Helical minibinder against a Chloroflexota sulfurtransferase

Target, a sulfurtransferase from Chloroflexota (possibly a single domain): MKLTTLGESKTISRIELRQKLDRGDEFKLVLVLDEDAFRLKRIPGSIHIPIPFDPWTDLNELEIDDDIVVYCSGGSCFASKWADMALRASGYKNVRRYAGGIVDWEDAGYSLEREVELQTASAG

Starting binder, 81 residues: SRRLRITKAFREAAREFLKELEEILEEIEKGEEDDDEDDEERREIKREAEKQKKIVKTILERFKREQAAARAAKKRAKKNQ

Computed backbone of the complex, before any changes:
């Protein structure tokens, strides 16, 4: 496959990603989907970068030397592959892709953050 | 400047990603056989690749417009001096 023309893509396993979260590692976990998908469900601690993104306004939470993990829904989703290539081309040095994405995380029984409706507390 | 360099980097990455998506689509078309067991997975990969191709083309058109606007603004600034 020629998906590695910008250098070979590096991946991170579900197990290693879980370990980073459990240890409280300092890293950036980036969900690369539209805003509605981000609000619907995401791995805990995720920040959002939309597709398509503006490198000047949508990357403000990222520093060049950050440890960065990008992911999307998984399976046939190419958004995280695009994000990996674009970040590497922009000079970000430590980018890995969690290829399994939301599907793999959920299949393993791990928790997801979800948008919570706020008006259920005192329904009469 | 840094803004112009980053814009070029994104354009180059977008072109390379588009090229890779087209190569994936060509491999799918070349490897198509009358085998129903893998057809759904192949169709989904094709559908996603075509979706991403549209997105990348939109990105490229946007950056073309931004580059043209920057050149026009620079030309106007020189004329006003």
């Amino acid at each position: 496959m020629k998906l590695t023309t910008l250098g070979e893509s590096k991946t991170i396993s579900r197990i290693e990603l879980r370990q980073k979260l459990d240890r409280g590692d300092e890293f950036k976990l980036v969900l690369v989907l539209d805003e509605d998908a981000f609000r619907l469900k995401r791995i805990p601690g995720s920040i959002h970068i939309p597709i398509p993104f503006d490198p000047w306004t949508d990357l403000n939470e990222l520093e060049i030397d950050d440890d960065i993990v990008v992911y999307c829904s998984g399976g046939s989703c190419f958004a995280s592959k695009w994000a990996d290539m674009a970040l590497r081309a922009s000079g970000y040095k430590n980018v890995r892709r969690y290829a399994g994405g939301i599907v793999d995380w959920e299949d393993a029984g791990y928790s997801l953050e979800r948008e919570v409706e706020l008006q259920t507390a005192s329904a009469g | 400047s840094r803004r112009l360099r980053i814009t070029k980097a994104f354009r180059e990455a977008a072109r390379e990603f588009l090229k890779e998506l087209e190569e994936i689509l060509e491999e799918i078309e070349k490897g198509e056989e009358d085998d129903d067991e893998d057809d759904e997975e192949r169709r989904e990969i094709k559908r996603e690749a075509e979706k991403q191709k549209k997105i990348v083309k939109t990105i490229l058109e946007r950056f073309k417009r931004e580059q043209a606007a920057a050149r026009a603004a620079k030309k106007r600034a020189k004329k006003n001096q």

The site spans a helical stretch of the target, with Phe78, Lys81, Trp82, Met85, Ala86 and Ala89, and a loop running from Ile51 to Trp56. The binder's first helix lies mainly along the helical stretch, while its second runs from target Ser76 and Phe78 to the loop. All structures and outcomes here are model predictions, with no experiment behind them.

Each candidate is made from the working design, the best binder so far, and compared with it. Mutations always refer to the binder.

Candidate 1. With Ile59Leu/Glu66Tyr, binding to the target probably stays about the same. In the second helix, Leu59 packs against target Pro52 and Trp82 just as isoleucine does. Tyr66 replaces a glutamate that has no steady contact, hydrogen-bonding to target Asp54 and resting against it and Trp56. These extra contacts bring no net benefit, and the starting binder remains the working design.

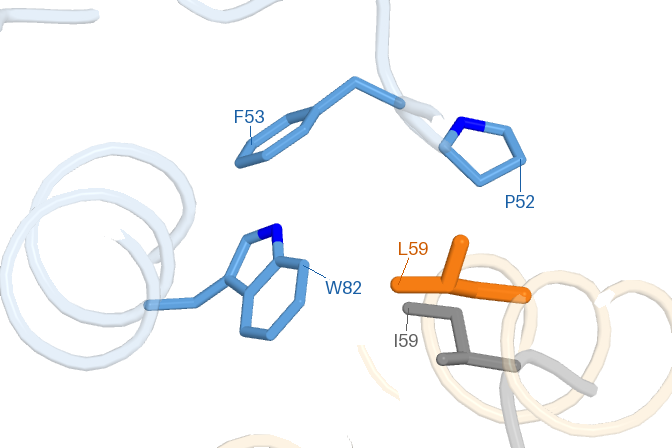
Ile59Leu near target Pro52, Phe53 and Trp82, with the old side chain gray, the new one orange and target residues blue. Here and below, any dashes link polar atoms that lie close in one sampled model; only those that persist from model to model count as bonds in the text.

Candidate 2. Arg3Glu/Glu23Tyr/Ala49Phe gives a predicted loss of affinity. The variant cannot be placed reliably on the target, so only the old contacts offer clues. Binder Arg3 lies against target Trp56, Ala49 sits against target Phe78, and Glu23 has no steady partner. A phenyl ring may not fit where a methyl group meets Phe78, although the charge reversal at position 3 could also matter.

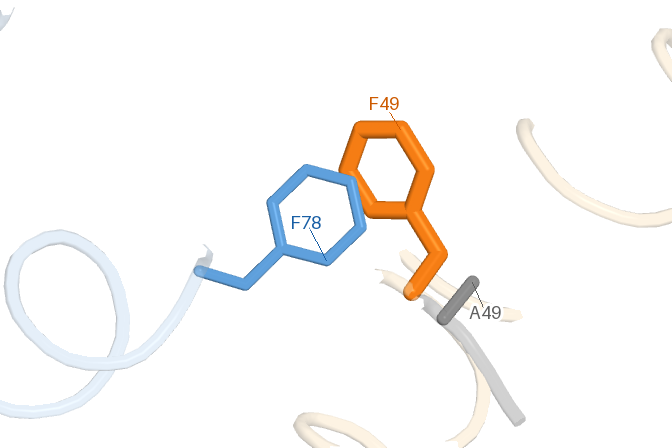
Ala49Phe beside target Phe78, with the variant laid onto the earlier design's pose.

Candidate 3. Ala14Lys/Phe17Asn/Leu21Ala is expected to bind more loosely than the working design. All three positions are on the first helix: Ala14 meets target Trp82, Leu21 meets Phe78, and Phe17 lies among Phe78, Lys81, Trp82 and Met85. No dependable pose emerges. Shrinking two hydrophobic side chains and adding a charge beside the tryptophan plausibly undoes this nonpolar cluster.

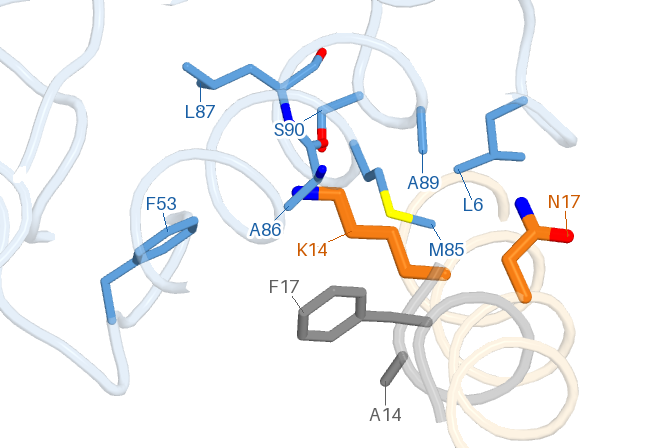
Phe17Asn and Ala14Lys laid onto the earlier design's pose, with target residues including Phe53, Met85 and Ala86.

Candidate 4. The short version for Gln52Ser is that binding is likely better. In the second helix, Gln52 packs against target Phe78, whereas serine only grazes it. The contacts do not explain the gain, though a short side chain may be easier to accommodate beside the ring than a long, flexible amide. Ser52 enters the working design.

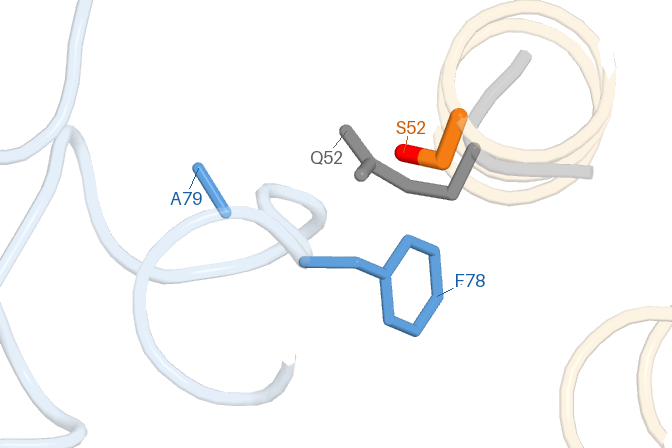
Gln52Ser next to target Phe78 and Ala79.

Candidate 5. Against the working design, Ala13Arg/Ile45Phe/Ala49Gly is computed to be far worse. Beforehand, binder Ala13 rests on target Met85, Ala49 rests on Phe78, and Ile45 brushes Ser76 and Phe78. The variant's placement is uncertain. Arginine and phenylalanine may crowd the interface, while glycine removes a packing methyl group and tends to loosen a helix. Their effects cannot be separated.

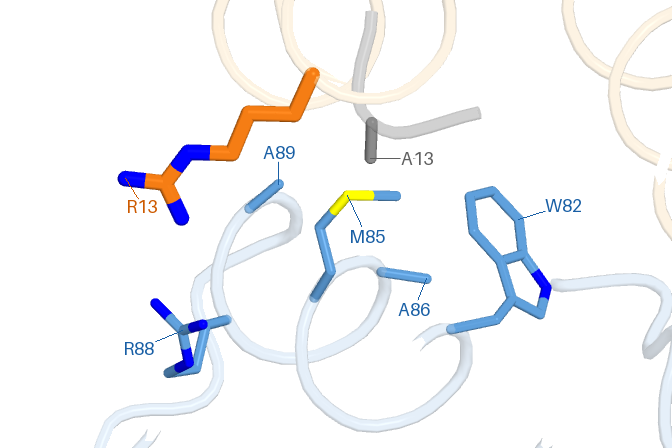
Ala13Arg with target Trp82, Met85, Ala86, Arg88 and Ala89.

Candidate 6. With Ile6Leu/Phe17Thr/Glu48Val, binding probably deteriorates sharply. The mutations alter binder Ile6 at target Trp56, Glu48 at Ser76 and Phe78, and Phe17 at the center of the site. There is no trustworthy pose to inspect. Threonine is too small to span the surface that Phe17 covers, making it a reasonable suspect, and both threonine and valine are relatively poor helix formers.

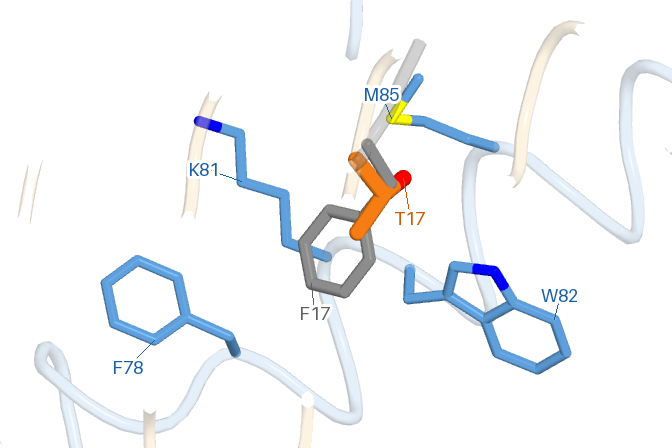
Phe17Thr among target Phe78, Lys81, Trp82 and Met85.

Candidate 7. Phe10Leu/Ala14Pro/Ile24Val gives a large predicted loss of affinity. In the working design, Phe10 contacts target Phe53, Pro55, Trp82 and Ala86, Ala14 contacts Trp82, and Ile24 contacts Phe78. The variant finds no convincing position on the target. Proline lacks the backbone NH that a helix needs, so it may distort the first helix where it crosses Trp82, though the other two mutations also trim hydrophobic surface.

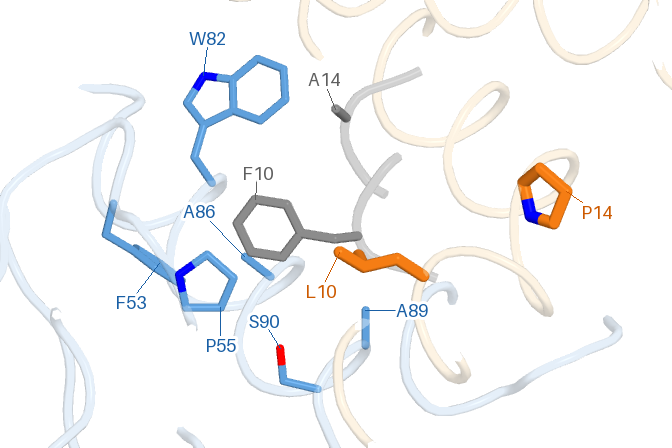
Phe10Leu and Ala14Pro with target residues including Phe53, Pro55, Trp82 and Ala86.

Candidate 8. Ile55Thr/Ile59Val is expected to be a looser binder than the working design. Both mutations shorten side chains of the second helix that face the target loop. Thr55 keeps target Pro52 and adds Ile51, while Val59 keeps Pro52 but no longer reaches Trp82. Binder Val56 now touches Trp82 instead. The result suggests that this nonpolar patch prefers fuller hydrophobic side chains.

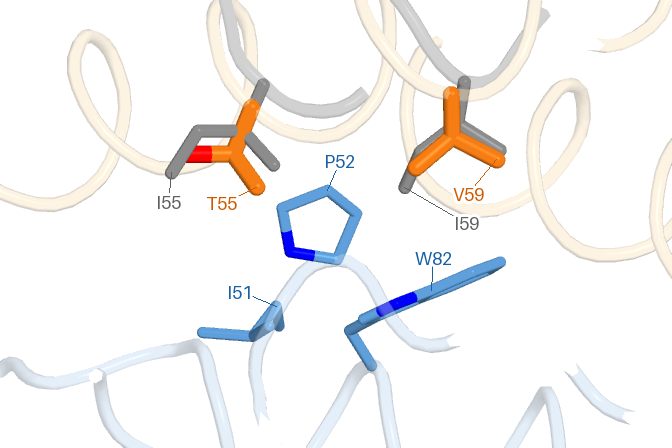
Ile55Thr and Ile59Val against target Ile51, Pro52 and Trp82.

Candidate 9. For Ala9Arg/Phe10Leu/Leu25Ile, the short version is likely better binding. Arg9 keeps the alanine's packing against target Ala89 and adds a hydrogen bond to that residue's backbone. Leu10 gives up target Phe53 and Trp82, retains Pro55 and Ala86, and picks up Ala89. Binder Ile6 gains target Ser90, while position 25 has no steady contact with either side chain. All three mutations are carried forward. Leucine is evidently acceptable at position 10, which strengthens the suspicion of proline in candidate 7.

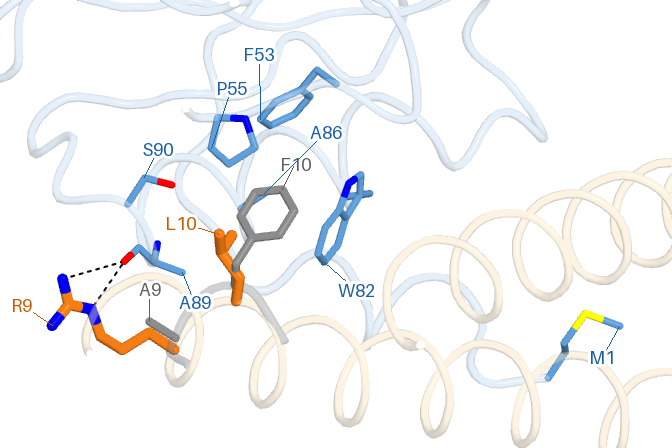
Phe10Leu and Ala9Arg with target residues including Pro55, Trp82, Ala86 and Ala89.

Candidate 10. On its own, Arg9Gly is computed to be worse than the working design. Glycine loses the hydrogen bond to the backbone of target Ala89 and hardly touches that residue. This supports a useful role for arginine, whose long side chain can both pack and donate to a carbonyl. Some of the loss could also reflect glycine's weak preference for helices.

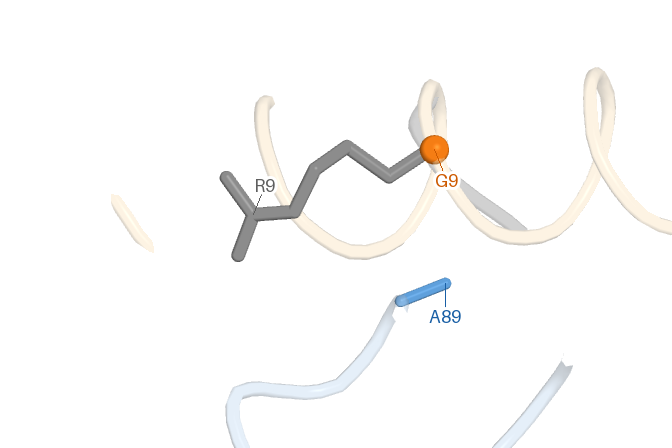
Arg9Gly beside target Ala89.

Candidate 11. With Arg3Lys/Thr7Ala/Glu66Tyr, binding probably weakens. All three positions lie near target Trp56. Lys3 packs on it as arginine does, and Ala7, like threonine, just brushes it. Tyr66 loses the glutamate's light touch and does not repeat its contacts from candidate 1. Binder Leu10 also slips off target Ala89. These small changes point to no single cause.

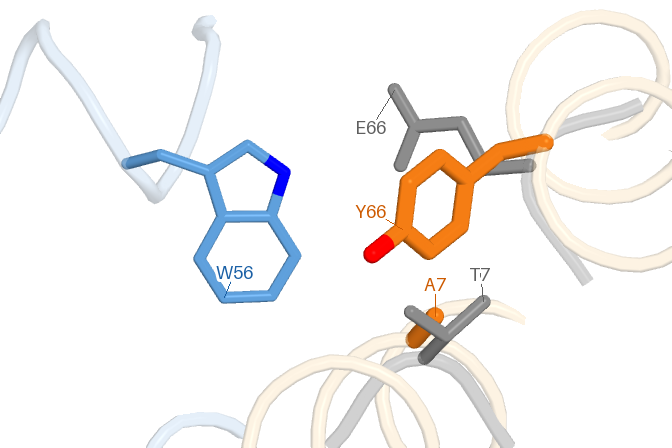
Glu66Tyr and Thr7Ala around target Trp56.

Candidate 12. Ile6Leu/Thr7Ala/Ile45Thr gives a predicted drop in affinity. Binder Leu6 preserves the contacts with target Trp56 and Ser90, and Ala7 still grazes Trp56. Thr45 keeps target Leu3 and Phe78 but loses Ser76, while binder Glu66 settles against Trp56. As in candidate 11, binder Leu10 leaves target Ala89. The shared Thr7Ala may be responsible, but it is never tested alone.

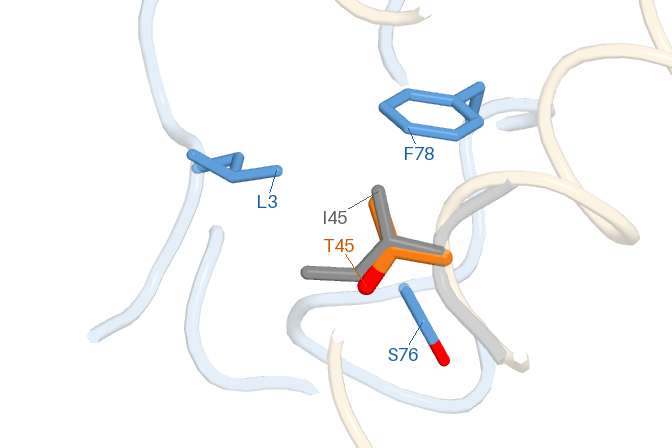
Ile45Thr near target Leu3, Ser76 and Phe78.

Candidate 13. Ile24Met/Ala49Arg is expected to bind far more loosely than the working design. The binder adopts a different pose. Position 24 moves from target Leu6 and Phe78 to Lys81, Trp82 and Met85, and Arg49 hydrogen-bonds to target Ser76 instead of packing on Phe78. Arginine may be too large for the alanine's space, as suspected for phenylalanine in candidate 2. The new contacts seem a poor trade for the original arrangement.

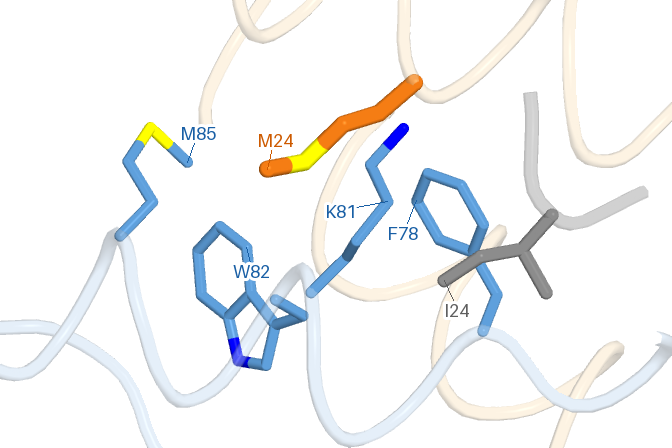
Ile24Met with target Phe78, Lys81, Trp82 and Met85, the old binder laid onto the new pose.

Candidate 14. The short version for Arg3Lys/Leu10Met/Ala13Pro is likely much worse binding. The pose shifts, and Lys3 only skims target Trp56 and its neighbors. Met10 keeps target Ala86 but trades Pro55 and Ala89 for Trp82, while Pro13 retains only a light touch on Met85. Binder Ile6 loses target Trp56 and Ser90, and Glu16 loses Met85. Binder Arg2 forms new hydrogen bonds with target Leu59, Asn60 and Leu62, apparently without compensating. Proline in the first helix is again a plausible cause.

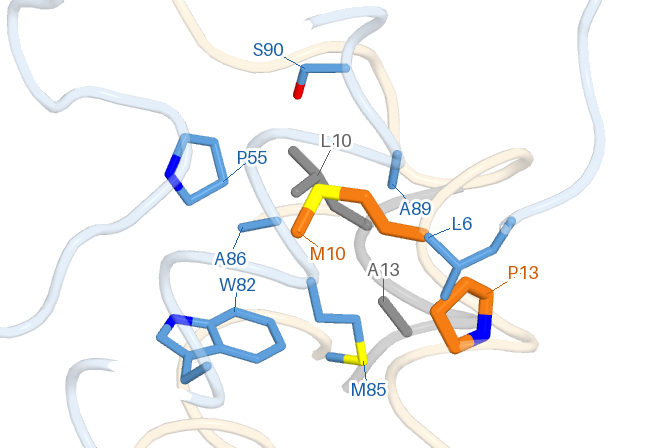
Leu10Met and Ala13Pro with target residues including Pro55, Trp82, Met85 and Ala86.

Candidate 15. Ser52Thr/Arg62Leu is computed to be about equivalent to the working design. Thr52 packs more fully on target Phe78 than serine does. Leu62 gives up the arginine's salt bridge to target Asp54 and finds no steady partner. Either the salt bridge contributes little, or the two effects cancel. Neither mutation is kept.

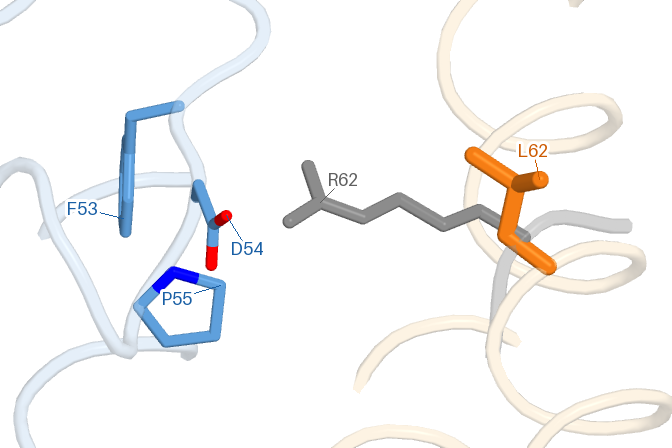
Arg62Leu beside target Phe53, Asp54 and Pro55.

Candidate 16. With Leu10Arg/Phe17Leu, binding probably deteriorates greatly. The model cannot settle on a reliable complex. Arginine introduces a charge where binder Leu10 meets nonpolar target Pro55, Ala86 and Ala89. Leucine at position 17 stays hydrophobic but lacks the broad ring that lies among target Phe78, Lys81, Trp82 and Met85. Either change could undermine the first helix's packing.

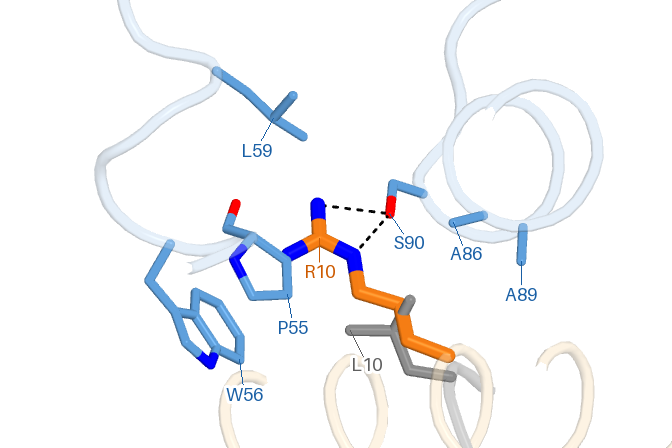
Leu10Arg with target residues including Pro55, Trp56, Ala86 and Ala89.

Candidate 17. Glu27Met leaves predicted affinity about level. Binder Glu27, late in the first helix, touches target Met1, whereas methionine makes no steady contact. This contact with the very start of the target chain appears dispensable. The working design keeps glutamate.

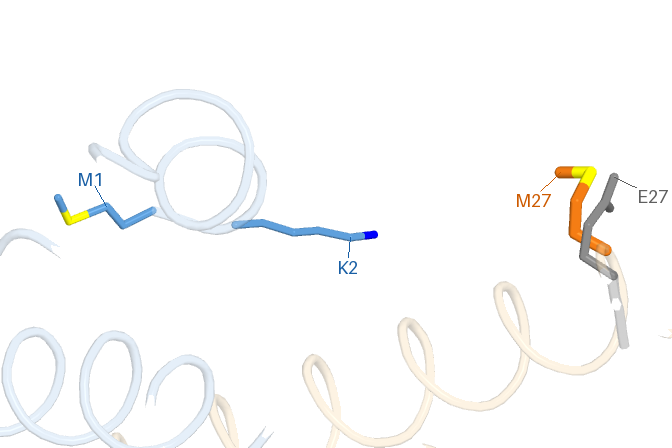
Glu27Met near target Met1 and Lys2.

Candidate 18. Phe17Tyr/Val56Ala is expected to be a tighter binder than the working design. Tyr17 preserves the ring's packing against target Phe78, Lys81, Trp82 and Met85, and adds a hydrogen bond to the backbone of Phe78. Binder position 56 has no steady contact before or after. Binder Ser52 now packs on target Phe78, while Ile45 leaves it. The tyrosine hydroxyl is an attractive explanation, but the smaller alanine might also help the helices settle. Both mutations are carried forward.

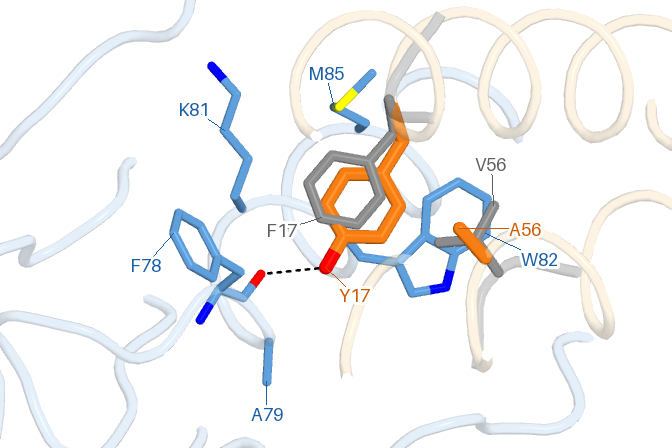
Phe17Tyr and Val56Ala with target Phe78, Ala79, Lys81, Trp82 and Met85.

Candidate 19. For Glu16Gln, the short version is likely no change in binding. Binder Glu16 packs against target Leu6 and Met85, and glutamine keeps only Met85. Neither the negative charge nor the contact with target Leu6 appears essential, and the working design stays as it is.

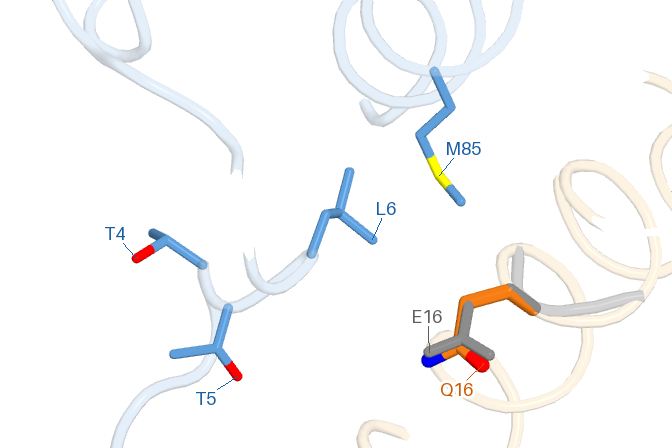
Glu16Gln near target Thr4, Thr5, Leu6 and Met85.

The best design overall is candidate 18, which differs from the start by Ala9Arg/Phe10Leu/Phe17Tyr/Leu25Ile/Gln52Ser/Val56Ala. It is predicted to bind far better than the starting binder, with a confidently modelled interface.

Final binder: SRRLRITKRLREAAREYLKELEEIIEEIEKGEEDDDEDDEERREIKREAEKSKKIAKTILERFKREQAAARAAKKRAKKNQ

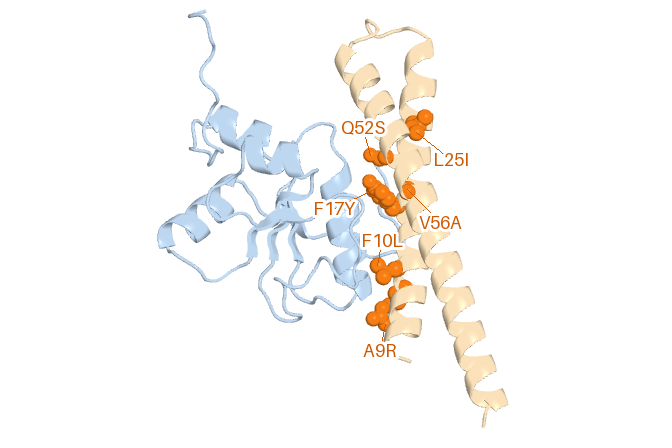
The final complex, with the target pale blue, the binder pale orange and side chains that differ from the start as orange spheres.

Against this target, the predictions favor an unbroken first helix with an aromatic ring at binder position 17, set among target Phe78, Lys81, Trp82 and Met85. Tyrosine there also reaches the target backbone. Position 10 suits a hydrophobic residue such as leucine against target Pro55, Ala86 and Ala89, with Arg9 beside it bonding to the Ala89 backbone. Small alanines at binder positions 13 and 14 fit over target Trp82.

Around target Phe78, the favored binder combines hydrophobic Leu21 and Ile24 with small Ala49 and Ser52. Binder Ile55 and Ile59 cover target Pro52, and Arg3 and Ile6 cover Trp56. The contacts of binder Glu16, Glu27 and possibly Arg62 look more negotiable.

The predictions disfavor proline in the first helix, glycine at binder position 9, nonaromatic residues at 17, charge at 10 or 14, bulk at 49, and shortening 55 and 59 together. Apart from the glycine, these cautions come from combined mutations and remain inferences.